# Sequence changes in a nanobody against a polysaccharide lyase beta-sandwich domain

The starting design is a 119-residue nanobody, modelled against the strands and loops of a polysaccharide lyase beta-sandwich domain-containing protein from Streptobacillus moniliformis.

Target sequence: MKRLDNVAHIIKKDNILAINSWKSDKLYFDGIEINNEISLIRKVNGTNVSLTIADPNHRLSEAKIVLDGYYTSKDLPVINKNNKTIITFKLDKNGMSKTINLIKK

Starting nanobody: EVQLQESGGGLVQAGGSLRLSCAASGRTSSINNVGWFRQAPGKEREFVAEIILEFGITYYADSVKGRFTISRDNAKNTVYLQMNSLKPEDTAVYYCAAQTRDDNNTAYWGQGTQVTVSS

Predicted starting complex, target first:
């Protein structure tokens, strides 16, 4: 699996993408922009997409994810602008992962 | 609904090992993830480890990486926390928690099991 020089560990297999970011700088891969040191899992099933976000060391109170293309969600409001979807959500202070469900337009 | 029961806590010497179990009952097929948390006296509850069940993806707090391993036995609906190289700082009540796919904003919690690590 692909590793970017000390910034992230990325595993992509079938419909699952898992990203562990080690740096606080912007990371872009496969239509996902991550601006924080977080762990992310994307699962794709047709137009249904789930994102699972974790911050196991509780370094952050919130995370910002930017996706290529437009998505909607029943779980939280998203911002659709310039062919991107911007998602900001609060991280669970207990450290357990949170999953949001999206539909690709 | 889901019910969780922890077991396996106890007193152990520093450097020793202990395995905790989290047995699930009820609507166990709906469980998406299981996590372990711990709370020492006078401290906030902190995340220890989590497993996402579909593909066995795991997460660990930095303080336990390399020492603790979370795993699952699908046949027994049980998640384990293997704790090696235990330190006095690991002393706490350990809780397991689960989230379901149809209620991902709510966690079901066990009652906790005490782990005490003596120097």

Residues are numbered sequentially along each chain, without an antibody numbering scheme. The nanobody meets the target's Asn94–Ser97 loop with framework residues Phe37 and Phe47, CDR1's Asn33, CDR2's Glu50 and CDR3's Gln99. Its CDR2 also lies across the target's strands, where Phe55, Ile57 and Tyr59 cover Ile16, Ile41, Ser39 and Ala54, and Glu54 forms a salt bridge with Lys43. The binder's Asp62 reaches target Asn57 and Arg59, and its Asn104 hydrogen-bonds to the backbone of target Thr99.

All structures and effects on binding described here are computed, not measured. Each mutant is made from and compared with the template, meaning the best design so far.

## 1. V34L

Might the V34L mutant be expected to bind the target more poorly? Yes, poorer binding is expected. The binder's Val34, in CDR1, only grazes target Met96, and with leucine there the complex cannot be modelled reliably. So faint a contact does not explain the loss. The starting design remains the template.

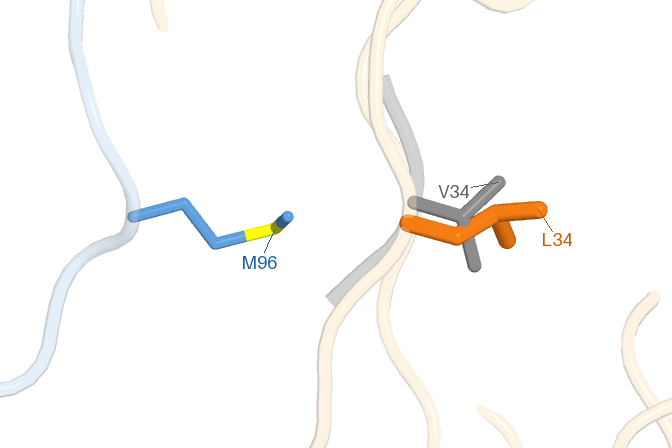
V34L beside target Met96, with the old side chain in gray, the new one in orange and target residues in blue. In every panel, a dashed line is a polar contact in that particular model; the discussion ignores those that don't recur across predictions.

## 2. I52G

Does I52G reduce the binder's predicted affinity? Yes, it reduces it. Ile52 in the binder's CDR2 lightly touches target Ile41, Thr52 and Ser97. Glycine removes the side chain and frees the backbone, and the mutant has no dependable placement on the target. The isoleucine may help hold CDR2 in shape. The mutation is dropped.

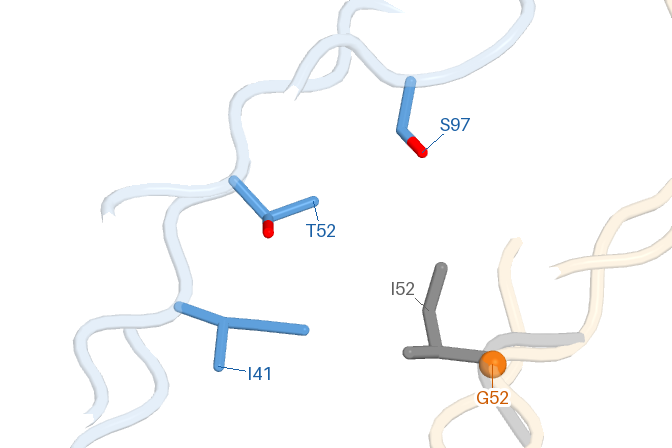
I52G laid onto the template's pose, with target Ile41, Thr52 and Ser97.

## 3. I52M and Q99I

True or false: I52M with Q99I would boost predicted affinity. False; it goes down. The binder gains a flexible, unbranched chain at CDR2 position 52 and a beta-branched one in CDR3, where Gln99 rests against target Met96. The resulting pose is too uncertain to read, and either mutation could be responsible. Neither is kept.

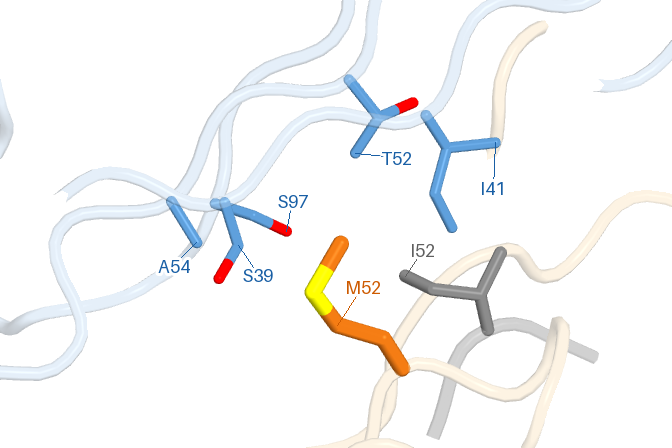
I52M near target Ser39, Ile41, Thr52, Ala54 and Ser97.

## 4. A107Y

Might A107Y be expected to weaken binding? No; this mutant should bind better. Ala107 in the binder's CDR3 has no consistent contact with the target. Tyrosine reaches target Met96, packing against it and hydrogen-bonding to its backbone. A long aromatic side chain with a polar tip seems well suited to a spot offering both a greasy side chain and an accessible backbone. This mutant becomes the template.

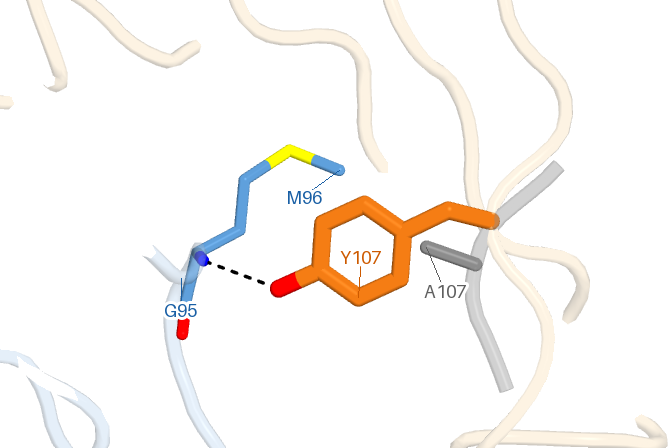
A107Y with target Gly95 and Met96.

## 5. G35S

Does G35S lower the computed affinity? Yes, it lowers it sharply. The binder's Gly35, in CDR1, just brushes target Met96, and the serine mutant cannot be placed with confidence. A plausible reading is that glycine leaves room for the methionine, which even a small side chain would crowd. The template keeps Gly35.

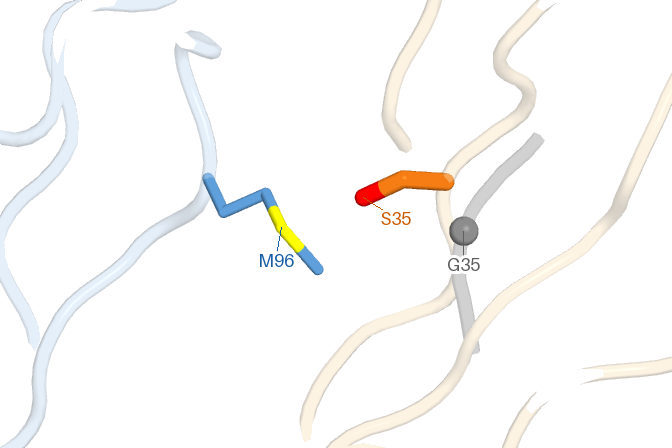
G35S next to target Met96.

## 6. E50H

True or false: E50H would strengthen predicted binding. False; it weakens. Glu50 in the binder's CDR2 lies against target Met96 and Ser97 and hydrogen-bonds to both the backbone and side chain of Ser97. With histidine, no trustworthy pose emerges. Its ring is polar, but probably cannot reproduce the reach and geometry of a carboxylate accepting those bonds. Glu50 stays.

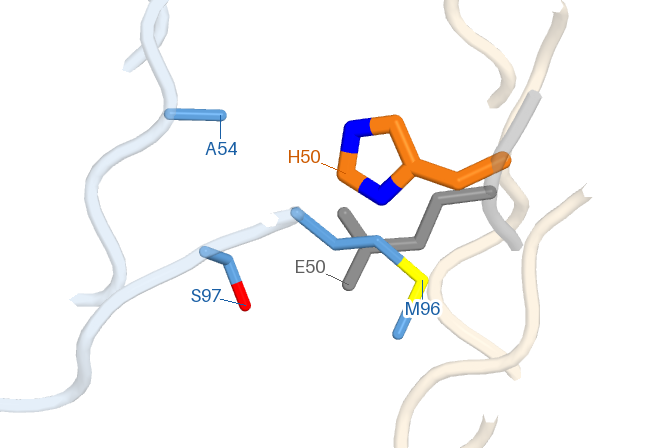
E50H among target Ala54, Met96 and Ser97.

## 7. I57F

Should poorer binding be expected from I57F? No; it is predicted to bind better. Ile57 in the binder's CDR2 sits on target Ile41. Phenylalanine keeps that contact and extends over target Ala18 and Asn20, so the broad ring probably covers this largely nonpolar strand surface more fully. The gain comes even though the binder's Asp62 loses its salt bridge to target Arg59. I57F joins A107Y in the template.

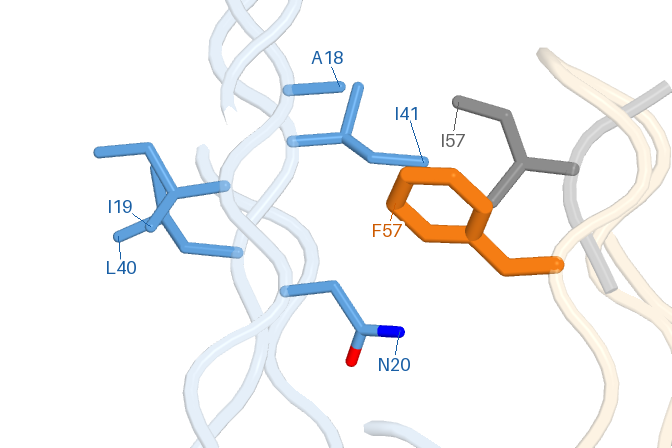
I57F with target Ala18, Ile19, Asn20, Leu40 and Ile41.

## 8. Q99M and N104G

Do Q99M and N104G together reduce predicted affinity? No, they raise it. Both lie in the binder's CDR3. Met99 retains glutamine's contact with target Met96 and also packs against target Lys98. Gly104 gives up asparagine's packing and hydrogen bond with target Thr99, and only skims Lys98 and Thr99.

Elsewhere, the binder's Asn33 settles against target Met96 and shifts its hydrogen bond from the side chain of Ser97 to the backbone. Binder Phe57 reaches target Ile11, while binder Lys65 loses a hydrogen bond to target Asn57. A nonpolar neighbor for Met96 could help, as could a more pliable loop, but the two effects cannot be separated. Both mutations are carried forward.

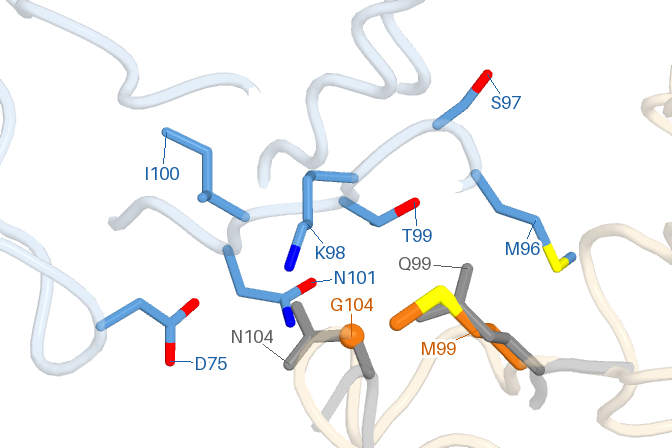
Q99M and N104G with target Asp75 and the stretch from Met96 to Asn101.

## 9. V34M and R101T

True or false: V34M with R101T would boost predicted affinity. False; it stays about level. In the binder's CDR1, Met34 grazes target Met96 much as valine does. In CDR3, Thr101 removes a positive charge near target Lys43 and preserves the backbone hydrogen bond to target Asn101. Binder Phe47 also gains contact with Met96.

Relieving the like-charge pairing brings no net benefit here, although the mutations could offset each other. Methionine's acceptance in this pair also suggests that size alone does not explain V34L. The template is unchanged.

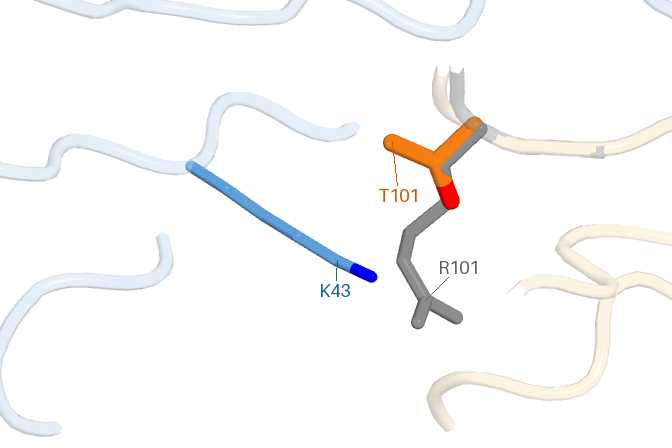
R101T near target Lys43.

## 10. E50V

Might the E50V mutant be expected to bind more poorly? Yes, much poorer binding is expected. Valine is short and nonpolar, so it cannot supply the side-chain hydrogen bonds that the binder's Glu50 makes to target Ser97, and its pose is uncertain. Taken with E50H, this suggests that the site needs well-placed hydrogen-bond acceptors. Glu50 is retained.

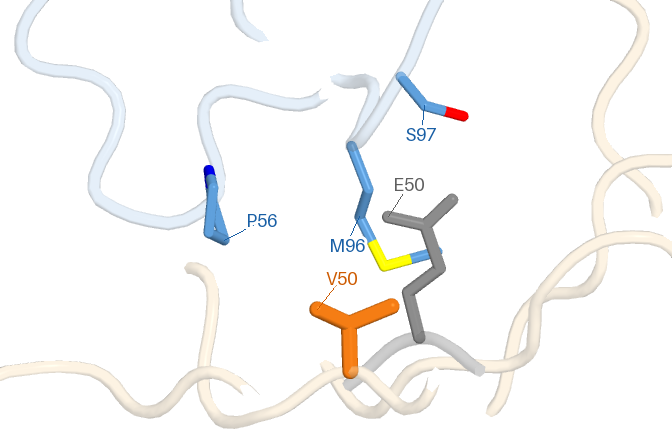
E50V with target Pro56, Met96 and Ser97.

## 11. N32S and Y59F

Does combining N32S and Y59F reduce modelled affinity? Yes, it does. Asn32 in the binder's CDR1 hydrogen-bonds to target Thr99, which the shorter serine hardly reaches. In CDR2, Phe59 still covers target Ser39, Ala54 and Pro56, but lacks the hydroxyl that links Tyr59 to Ser39. Binder Asn33 also loses its packing on target Met96. Each mutation removes a polar link, so either or both may account for the decline. Neither is adopted.

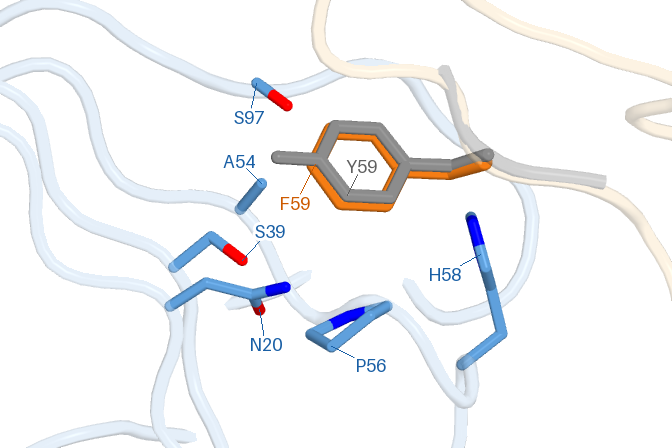
Y59F with target Asn20, Ser39, Ala54, Pro56, His58 and Ser97.

## 12. Y107L

True or false: Y107L would improve predicted affinity. False; it falls steeply. The binder's Leu107 still packs against target Met96 but loses tyrosine's hydrogen bond to the backbone. Binder Phe57 also parts from target Ile11, and binder Arg101 loses its backbone bond to target Asn101. Nonpolar contact alone appears insufficient: with alanine and leucine both behind tyrosine, the ring, the hydroxyl or both seem to matter. Tyr107 stays.

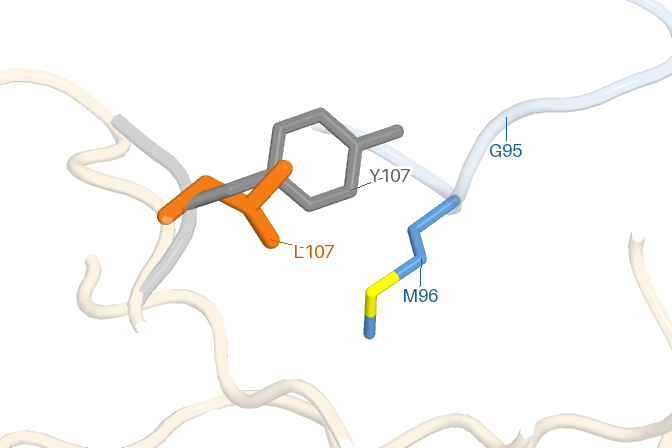
Y107L beside target Gly95 and Met96.

## 13. E54R

Might E54R be expected to weaken binding? Yes, weaker binding is predicted. In the template, the binder's Glu54 in CDR2 packs against target Ile16 and Ile41 and pairs with Lys43. Arginine keeps only the Ile16 contact. Reversing the charge removes the salt bridge beside a positive target residue, which probably explains much of the loss. The mutation is discarded.

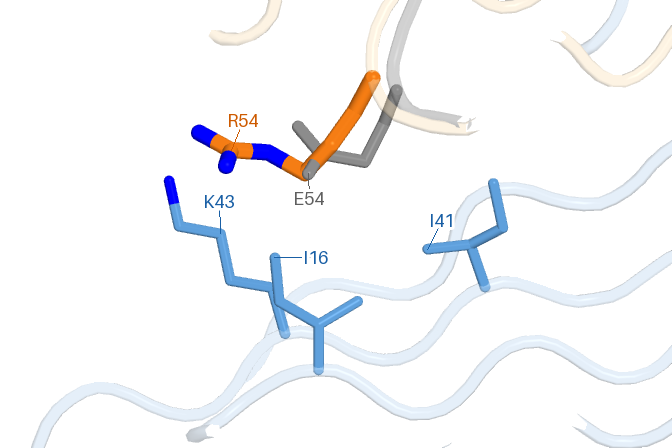
E54R with target Ile16, Ile41 and Lys43.

## 14. N32L and G104P

Do N32L and G104P reduce computed affinity? Yes, they reduce it. The binder's Leu32 in CDR1 and Pro104 in CDR3 both pack against target Thr99, but Asn32's hydrogen bond to it is gone. Binder Phe55 and Asn105 gain contacts with target Ile41 and Lys98, respectively. Meanwhile, binder Asn33 leaves target Met96 and returns from Ser97's backbone to its side chain, and binder Arg101 loses its bond to target Asn101.

The added packing apparently fails to compensate. The missing polar link and a stiffer CDR3 are both possible causes, and neither mutation is kept.

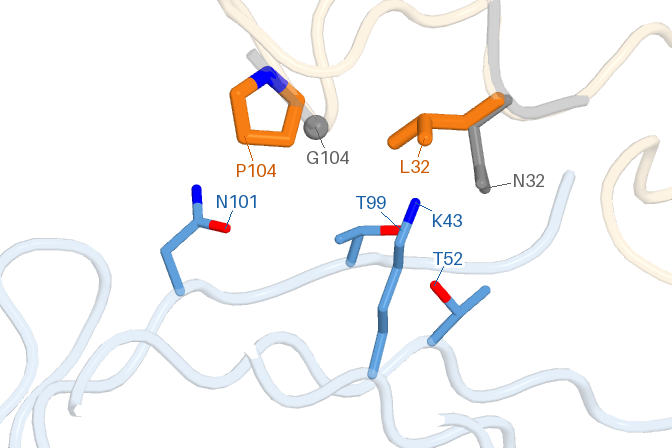
N32L and G104P with target Lys43, Thr52, Thr99 and Asn101.

## 15. M99L

True or false: M99L would boost predicted affinity. False; it stays about the same. Leucine at this CDR3 position of the binder keeps methionine's packing on target Met96 and loses its contact with Lys98. The Lys98 contact therefore looks dispensable, and either nonpolar chain seems to serve. The template keeps Met99.

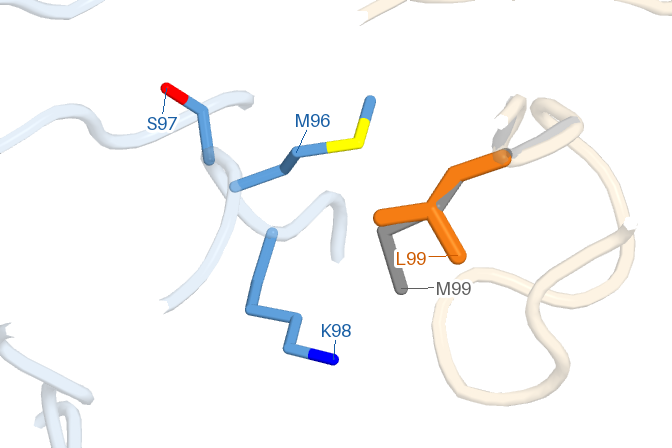
M99L with target Met96, Ser97 and Lys98.

## 16. N32H

Might the N32H mutant be expected to bind more poorly? Yes, it should bind less well. The binder's His32 packs against and hydrogen-bonds to target Thr52, in place of asparagine's bond to Thr99. Binder Asn33 gains a bond to target Ser97's side chain, while binder Arg101 loses its bond to target Asn101. Every replacement of Asn32 gives up the Thr99 bond, and this one does so without a second mutation, suggesting that this particular link matters. Asn32 is retained.

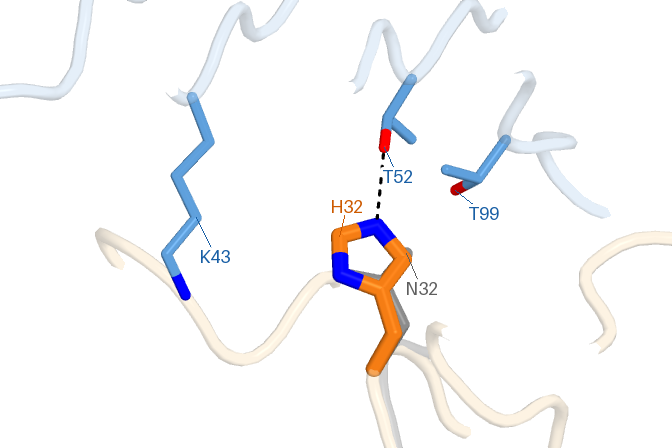
N32H with target Lys43, Thr52 and Thr99.

## The resulting design and what the predictions favor

The best design is the template from mutant 8, carrying I57F, Q99M, N104G and A107Y. It is predicted to bind far better than the start, with moderate confidence in the modelled interface.

Final nanobody: EVQLQESGGGLVQAGGSLRLSCAASGRTSSINNVGWFRQAPGKEREFVAEIILEFGFTYYADSVKGRFTISRDNAKNTVYLQMNSLKPEDTAVYYCAAMTRDDGNTYYWGQGTQVTVSS

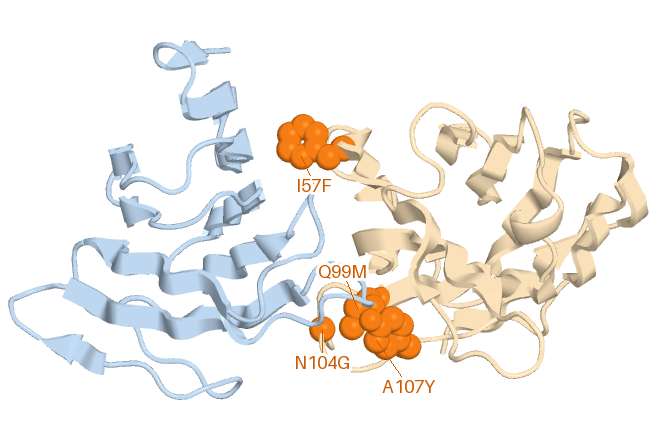
The whole final complex, with the target in pale blue, the binder in pale orange and side chains that differ from the start as orange spheres.

Around the target's Met96–Ser97 loop, the predictions favor nonpolar packing combined with specific hydrogen bonds. On the binder, that means tyrosine at 107, glutamate at 50, methionine or leucine at 99, and glycine at 35, probably to leave room. Binder Asn33, Phe37 and Phe47 also line this loop, though none is varied.

Across the target's strands, the predictions favor an aromatic ring at binder position 57 over Ile11, Ala18, Asn20 and Ile41, an acidic residue at 54 facing Lys43, and asparagine at 32 bonding to Thr99. Keeping the binder's Ile52 is also favored, while the evidence for Tyr59 and Gly104 comes only from paired mutations.

The predictions argue against leucine at binder position 34, a side chain at 35, glycine at 52 and a positive charge at 54, and especially against trading the hydrogen bonds of Glu50 or Tyr107 for purely nonpolar side chains.